# Side-chain replacements in a minibinder against a human tRNA methyltransferase

The target is the TsaA-like domain of human tRNA (adenine(37)-N6)-methyltransferase.

Target sequence: TEPVGYLESCFSAKNGTPRQPSICSYSRACLRIRKRIFNNPEHSLMGLEQFSHVWILFVFHKNGHLSCKAKVQPPRLNGAKTGVFSTRSPHRPNAIGLTLAKLEKVEGGAIYLSGIDMIHGTPVLDIKPYIAEYDSPQN

Starting binder, the first reference: HHGYHFDLTYEEAQQFLPNLQNMMRNAQRKYREARREGESEARLQFLQEQYRALRQIYQDVRAQYQ

Computed backbone of the complex, before any changes:
């Protein structure tokens, strides 16, 4: 699978950015669709500006080659283990992440996003609009 | 009005503050370059918002760990 783009952010693994929810609320990022994917990337983004949020499917590319176990210890559980598929841990078989970002603007072949703490250079595999009828659970 | 709470050790904060200052300088440099090159208003606004976010994080961390 080939990335559609790479995230531009001011946060990278090399500048010592802590993983904290409070940093996420200030973050701004840019995703430019690669011309390798489409000769006219702006066409692929037509109509996206109507949506308030977009799903971002990405790769935890700085995860290393750590072995994966069926159980993990997420920080919110203070050392307790749970099944990896009951978490959003990057330590999973295919290292694929999924996050919902606020769409701030579409311009040319780029989108501008907020509310994510993905690091700079993160490969993005796909984007999809958030559609409440499909994405919001019904009772 | 302020204020995110950060869950860092003192040592982690001491390492993060200089990194934040470097990130702020880089954001300012990118803004100046983008403006000089006549890049779009959307691009300029994005770079300004990155700077403002970093400045706010810097101020909040400093206030919590000084």
């Amino acid at each position: 699978t080939e990335p559609v783009g790479y995230l531009e952010s001011c946060f990278s693994a090399k500048n010592g950015t802590p993983r904290q929810p409070s940093i996420c609320s200030y973050s701004r990022a840019c995703l430019r669709i690669r011309k390798r994917i489409f000769n006219n990337p702006e066409h692929s983004l037509m109509g996206l500006e109507q949506f308030s949020h977009v799903w971002i499917l990405f790769v935890f590319h700085k995860n290393g080659h750590l072995s994966c176990k069926a159980k993990v210890q997420p920080p919110r559980l203070n050392g307790a283990k749970t099944g990896v598929f009951s978490t959003r841990s990057p330590h999973r078989p295919n290292a694929i992440g999924l996050t919902l970002a606020k769409l701030e603007k579409v311009e040319g072949g780029a989108i501008y996003l907020s509310g994510i703490d993905m690091i700079h250079g993160t490969p993005v595999l796909d984007i999809k609009p958030y559609i409440a009828e499909y994405d919001s659970p019904q009772n | 009005h302020h204020g995110y709470h950060f869950d860092l050790t003192y040592e982690e904060a001491q390492q993060f503050l200089p990194n934040l200052q470097n990130m702020m300088r880089n954001a300012q440099r990118k803004y100046r370059e983008a403006r000089r090159e006549g890049e779009s208003e959307a691009r300029l606004q994005f770079l300004q918002e990155q700077y403002r976010a970093l400045r706010q994080i810097y101020q909040d961390v400093r206030a919590q760990y000084q």

Every structure and every effect on binding described here is a computed prediction, not a measurement.

## Design 1

Problem: What happens when the binder changes tyrosine 4 to proline and asparagine 19 to aspartate?

Solution: Predicted binding is about the same, and the reference stays. In the binder's opening loop, Pro4 keeps the tyrosine's contacts with target Ser22 and Tyr26 but misses Ser25. In helix 1, Asp19 rests against target Asn15 without the former hydrogen bond to its backbone. Neither the aromatic ring nor that bond appears essential.

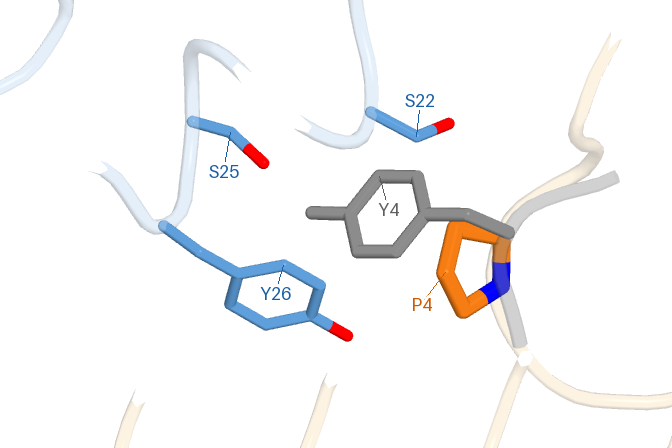
Tyrosine 4 to proline, with the old side chain in gray, the new one in orange and target Ser22, Ser25 and Tyr26 in blue. The close-ups each come from a single predicted structure, whose polar contacts are dashed; only those that persist from model to model count as bonds in the text.

## Design 2

Problem: How does the replacement of serine 40 to histidine fare?

Solution: The calculation is indifferent, so the serine is retained. This binder loop position trades a hydrogen bond to target Glu107 for packing against the same residue, which suggests that the bond is replaceable.

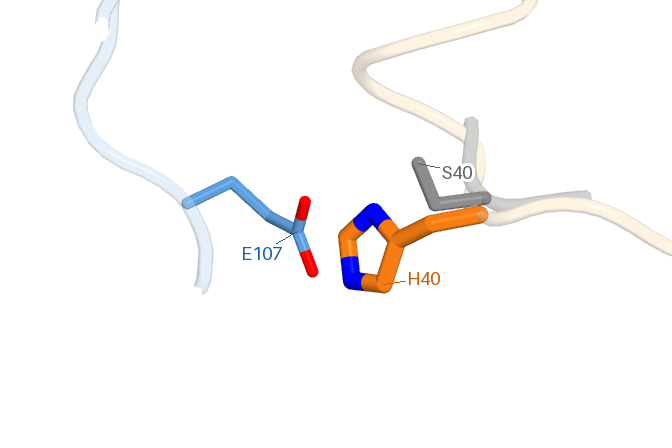
Serine 40 to histidine, beside target Glu107.

## Design 3

Problem: What follows from leucine 8 to threonine, phenylalanine 46 to leucine and glutamine 56 to methionine?

Solution: The set is predicted to impair binding severely and is dropped. In the reference, binder Leu8 lies against target Pro18 and Gln20, and binder Gln56 against target Tyr26. Phe46, in the binder's helix 2, covers target Glu8, Arg28, Ala29, Cys30 and Tyr112. The variant cannot be placed reliably, so its contacts are unknown. Leucine may be too small for the patch under the flat ring, but any of the replacements could contribute.

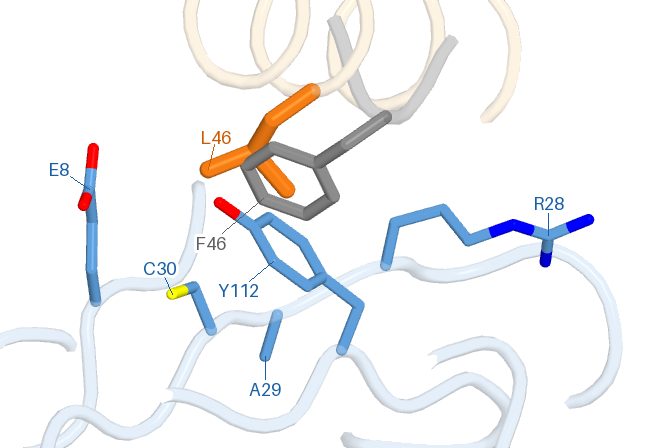
Phenylalanine 46 to leucine, with target Glu8, Arg28, Ala29, Cys30 and Tyr112.

## Design 4

Problem: What is the effect of glutamine 50 to valine alone?

Solution: Valine is disfavored by the calculation, and glutamine stays. From helix 2, binder Gln50 touches target Cys10 and hydrogen-bonds to the backbone of target Arg28. No dependable arrangement emerges for the variant. Valine is shorter, has no amide and is less suited to a helix, any of which might explain the loss.

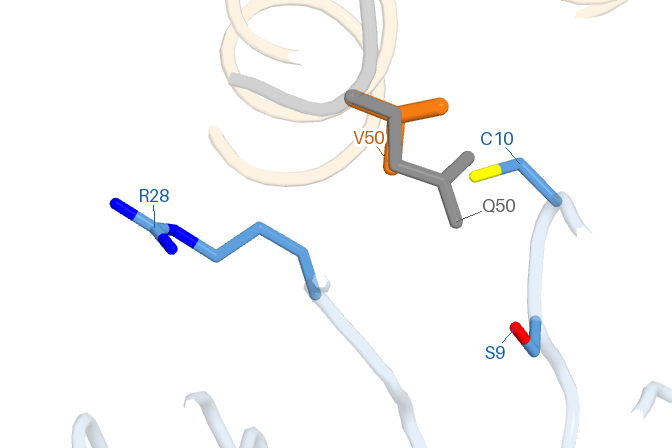
Glutamine 50 to valine, near target Ser9, Cys10 and Arg28.

## Design 5

Problem: How do leucine 8 to asparagine, alanine 42 to tryptophan and glutamine 56 to leucine fare together?

Solution: They are predicted to impair binding and are not kept. The binder's small Ala42, early in helix 2, sits against target Lys105 and Glu107. Tryptophan could crowd that spot, while asparagine removes a nonpolar partner for target Pro18. Both ideas are tentative, since the variant's placement is uncertain and no replacement is isolated.

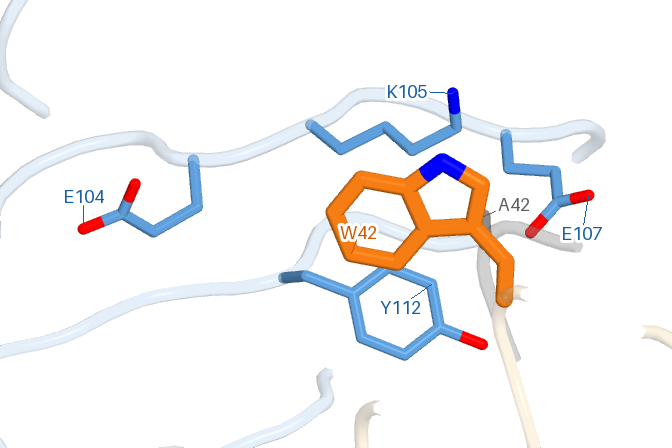
Alanine 42 to tryptophan, with target Glu104, Lys105, Glu107 and Tyr112.

## Design 6

Problem: What does leucine 54 to phenylalanine do?

Solution: The calculation disfavors it, leaving the reference unchanged. Binder Leu54, in helix 2, nestles against target Cys10 and Phe11. The new complex is too uncertain to inspect, but because both side chains are hydrophobic, the ring's size or shape is the likelier difficulty.

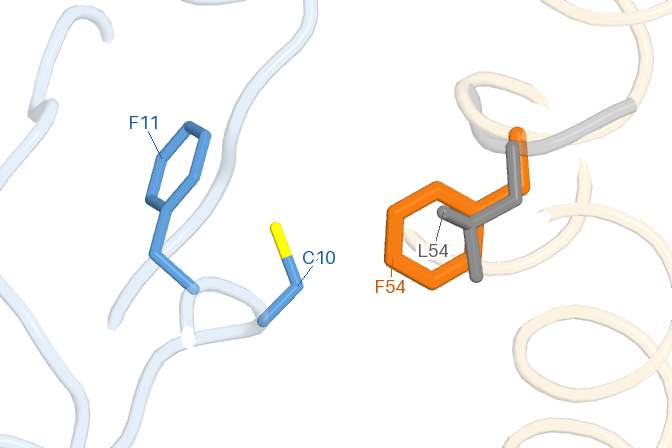
Leucine 54 to phenylalanine, next to target Cys10 and Phe11.

## Design 7

Problem: What results from tyrosine 4 to histidine, lysine 30 to arginine and alanine 53 to asparagine?

Solution: Binding is expected to stay level, and the reference stands. Binder His4 adds hydrogen bonds to target Ser25 and Tyr26. Binder Arg30 bonds to the backbone of target Ser9, where lysine has no lasting contact, and binder Asn53 bonds to the backbone of target Tyr26. Meanwhile, helix 1 loses contacts with target Asn15. Those losses, or the cost of taking polar groups out of water, may cancel the gains.

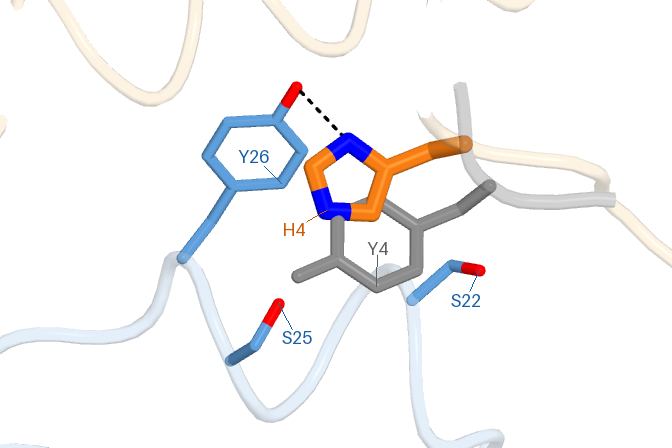
Tyrosine 4 to histidine, with target Ser22, Ser25 and Tyr26.

## Design 8

Problem: How does leucine 8 to asparagine fare alongside alanine 53 to asparagine?

Solution: This pair is predicted to impair binding and is set aside. The model offers no trustworthy contacts for it. Since binder Asn53 is tolerated in design 7, albeit with other partners, suspicion falls on position 8, where a polar amide replaces the leucine that meets target Pro18 and Gln20.

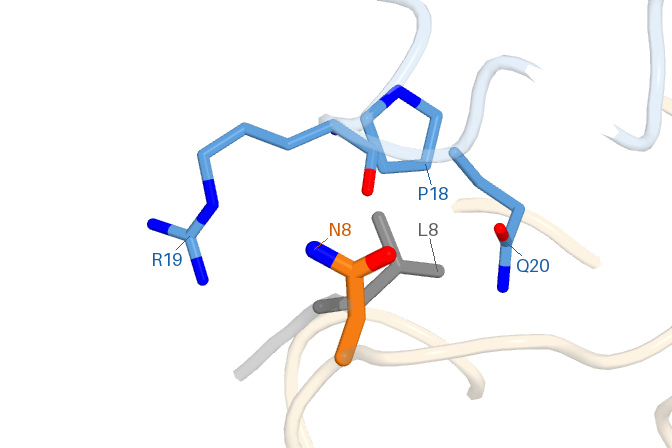
Leucine 8 to asparagine, near target Pro18, Arg19 and Gln20.

## Design 9

Problem: What is the outcome of tyrosine 4 to valine?

Solution: It is neither favored nor disfavored by the calculation, and is not adopted. Binder Val4 still meets target Ser22 and Tyr26, while binder His1 now reaches target Ser25 and Tyr26. This end of the binder seems adaptable.

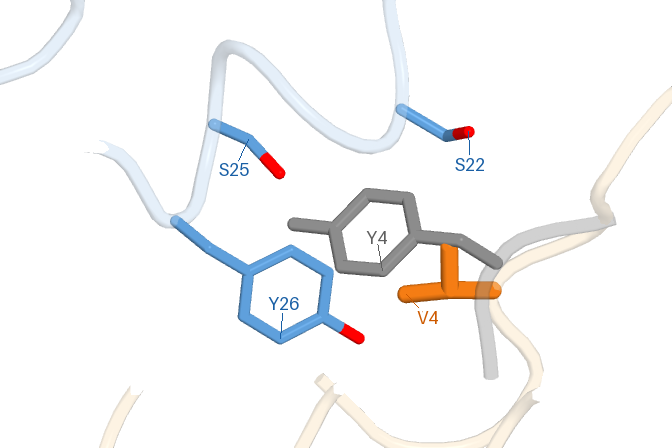
Tyrosine 4 to valine, beside target Ser22, Ser25 and Tyr26.

## Design 10

Problem: What comes of arginine 43 to lysine with alanine 53 to isoleucine?

Solution: Computed binding hardly moves, so the reference remains. In helix 2, binder Lys43 preserves the salt bridge to target Glu8 and adds a backbone hydrogen bond to target Tyr112, but lies near the target's positive Arg32. Binder Ile53 touches target Arg28 instead of Tyr26, and binder Gln50 loses its hydrogen bond. The gains and losses plausibly balance.

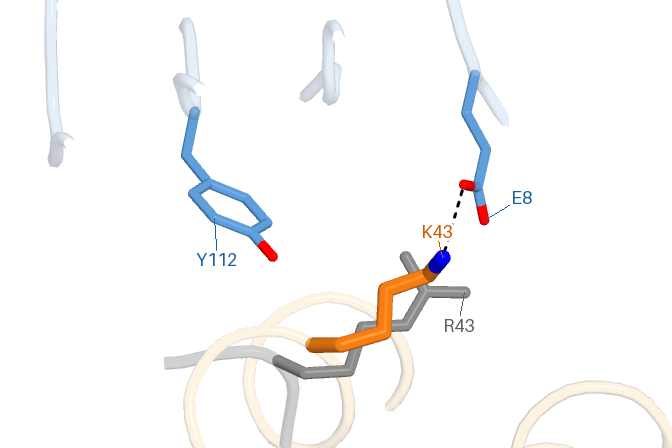
Arginine 43 to lysine, with target Glu8 and Tyr112.

## Design 11

Problem: What happens with leucine 8 to phenylalanine and isoleucine 57 to leucine?

Solution: The pair is predicted to improve binding greatly, and this design becomes the reference. In the opening loop, binder Phe8 lies against target Ile23 instead of Pro18 and Gln20. In helix 2, binder Leu57 keeps the isoleucine's partners, target Phe11 and Tyr26. Binder Phe6 also gains contact with target Tyr26, and binder Met23 with target Phe11. A closer hydrophobic fit is a reasonable inference, though the credit cannot be divided between the replacements.

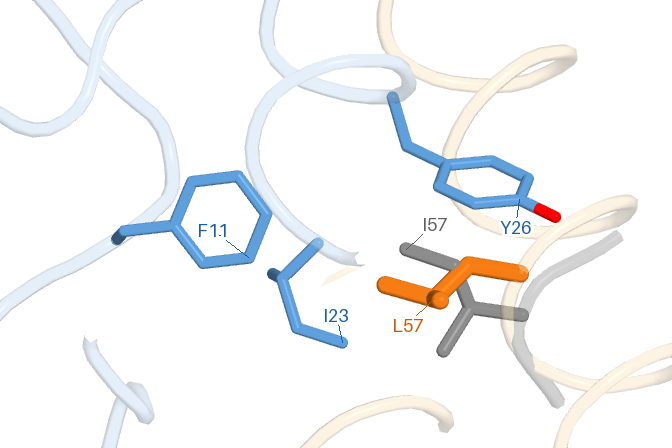
Isoleucine 57 to leucine, among target Phe11, Ile23 and Tyr26.

## Design 12

Problem: How does the new reference respond to phenylalanine 6 to histidine, aspartate 7 to tyrosine and alanine 42 to glutamate?

Solution: The combination is strongly disfavored by the calculation and is discarded. Binder His6 hydrogen-bonds to target Tyr26 but gives up the phenylalanine's packing against target Ser22 and Ile23. Binder Tyr7 keeps the backbone bond to target Gln20. Binder Glu42 gains a salt bridge to target Lys105, yet sits near the target's negative Glu107. Lost nonpolar contact, charge repulsion or both may outweigh the new bonds.

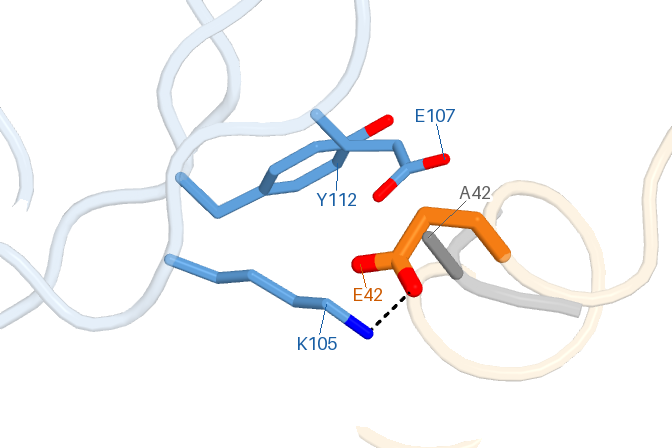
Alanine 42 to glutamate, with target Lys105, Glu107 and Tyr112.

## Design 13

Problem: What does tyrosine 4 to proline do by itself in the current reference?

Solution: It is predicted to improve binding slightly and joins the reference. Binder Tyr4 only grazes target Ser25 and Tyr26 here, and Pro4 is just as lightly engaged with target Ser22 and Tyr26. The contacts do not explain the small gain.

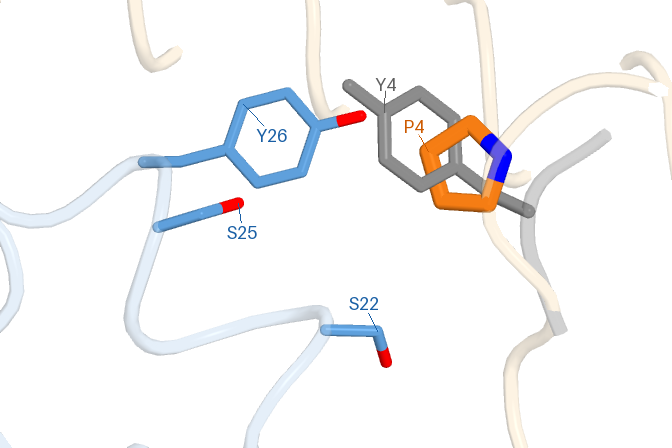
Tyrosine 4 to proline, near target Ser22, Ser25 and Tyr26.

## Design 14

Problem: What is the joint effect of glutamine 45 to glutamate, leucine 47 to tyrosine and alanine 53 to glycine?

Solution: The calculation favors these helix 2 replacements, and all are kept. Neither Gln45 nor Leu47 of the binder has a consistent target partner. Now Glu45 forms salt bridges with target Arg28 and Lys105, and Tyr47 brushes target Glu8. Binder Gly53 gives up the alanine's packing against target Tyr26 and Arg28, leaving a faint contact with the tyrosine. Elsewhere, binder Phe8 shifts from target Ile23 to Pro18 and Gln20. The charge pairing is an appealing explanation, but no design tests it alone.

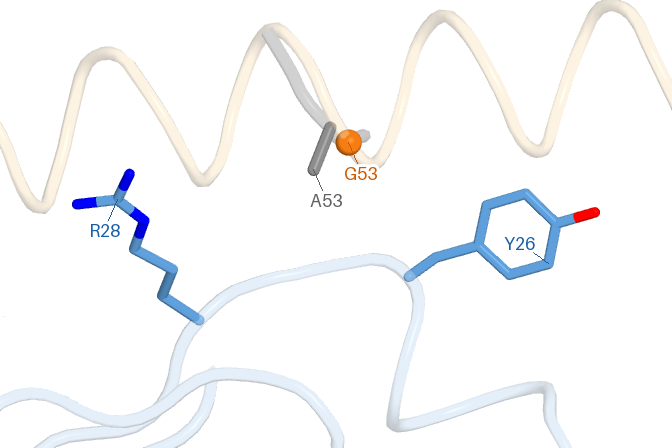
Alanine 53 to glycine, beside target Tyr26 and Arg28.

## What the target wants from a binder

Design 14 is the best overall and is predicted to bind far better than the start. It carries Pro4, Phe8, Glu45, Tyr47, Gly53 and Leu57.

Final sequence: HHGPHFDFTYEEAQQFLPNLQNMMRNAQRKYREARREGESEARLEFYQEQYRGLRQLYQDVRAQYQ

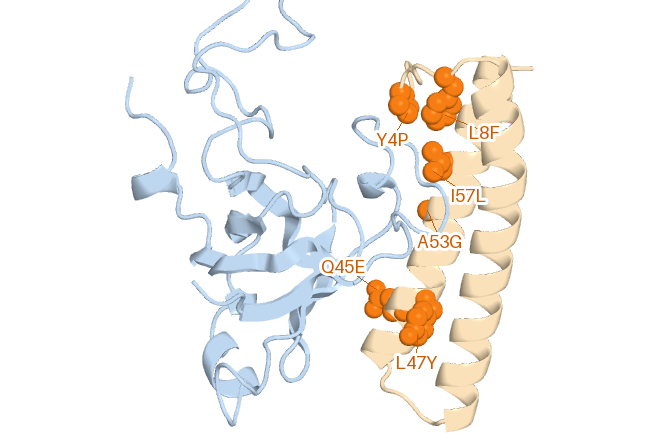
The whole final complex, with the target in pale blue, the binder in pale orange and side chains that differ from the start as orange spheres.

The predictions favor hydrophobic side chains over target Cys10, Phe11, Pro18, Ile23 and Tyr26. The binder supplies Phe6 and Phe8 from its opening loop, Phe16 and Met23 from helix 1, and Leu54 and Leu57 from helix 2. It also keeps the broad ring of Phe46 over the patch around target Ala29 and Tyr112, and Gln50 beside target Cys10.

Around this core, the favored design matches charges, with a positive side chain at binder position 43 for target Glu8 and a negative one at 45 for target Arg28 and Lys105. Binder position 42 stays small, while positions 4 and 53 accept varied side chains.

The calculations argue against valine at binder position 50 and phenylalanine at 54. With less certainty, because these come in combinations, they also disfavor small polar residues at 8, histidine at 6, leucine at 46, and tryptophan or glutamate at 42. Extra hydrogen bonds bring no dependable predicted gain, so preserving well-fitted nonpolar contact appears to matter more.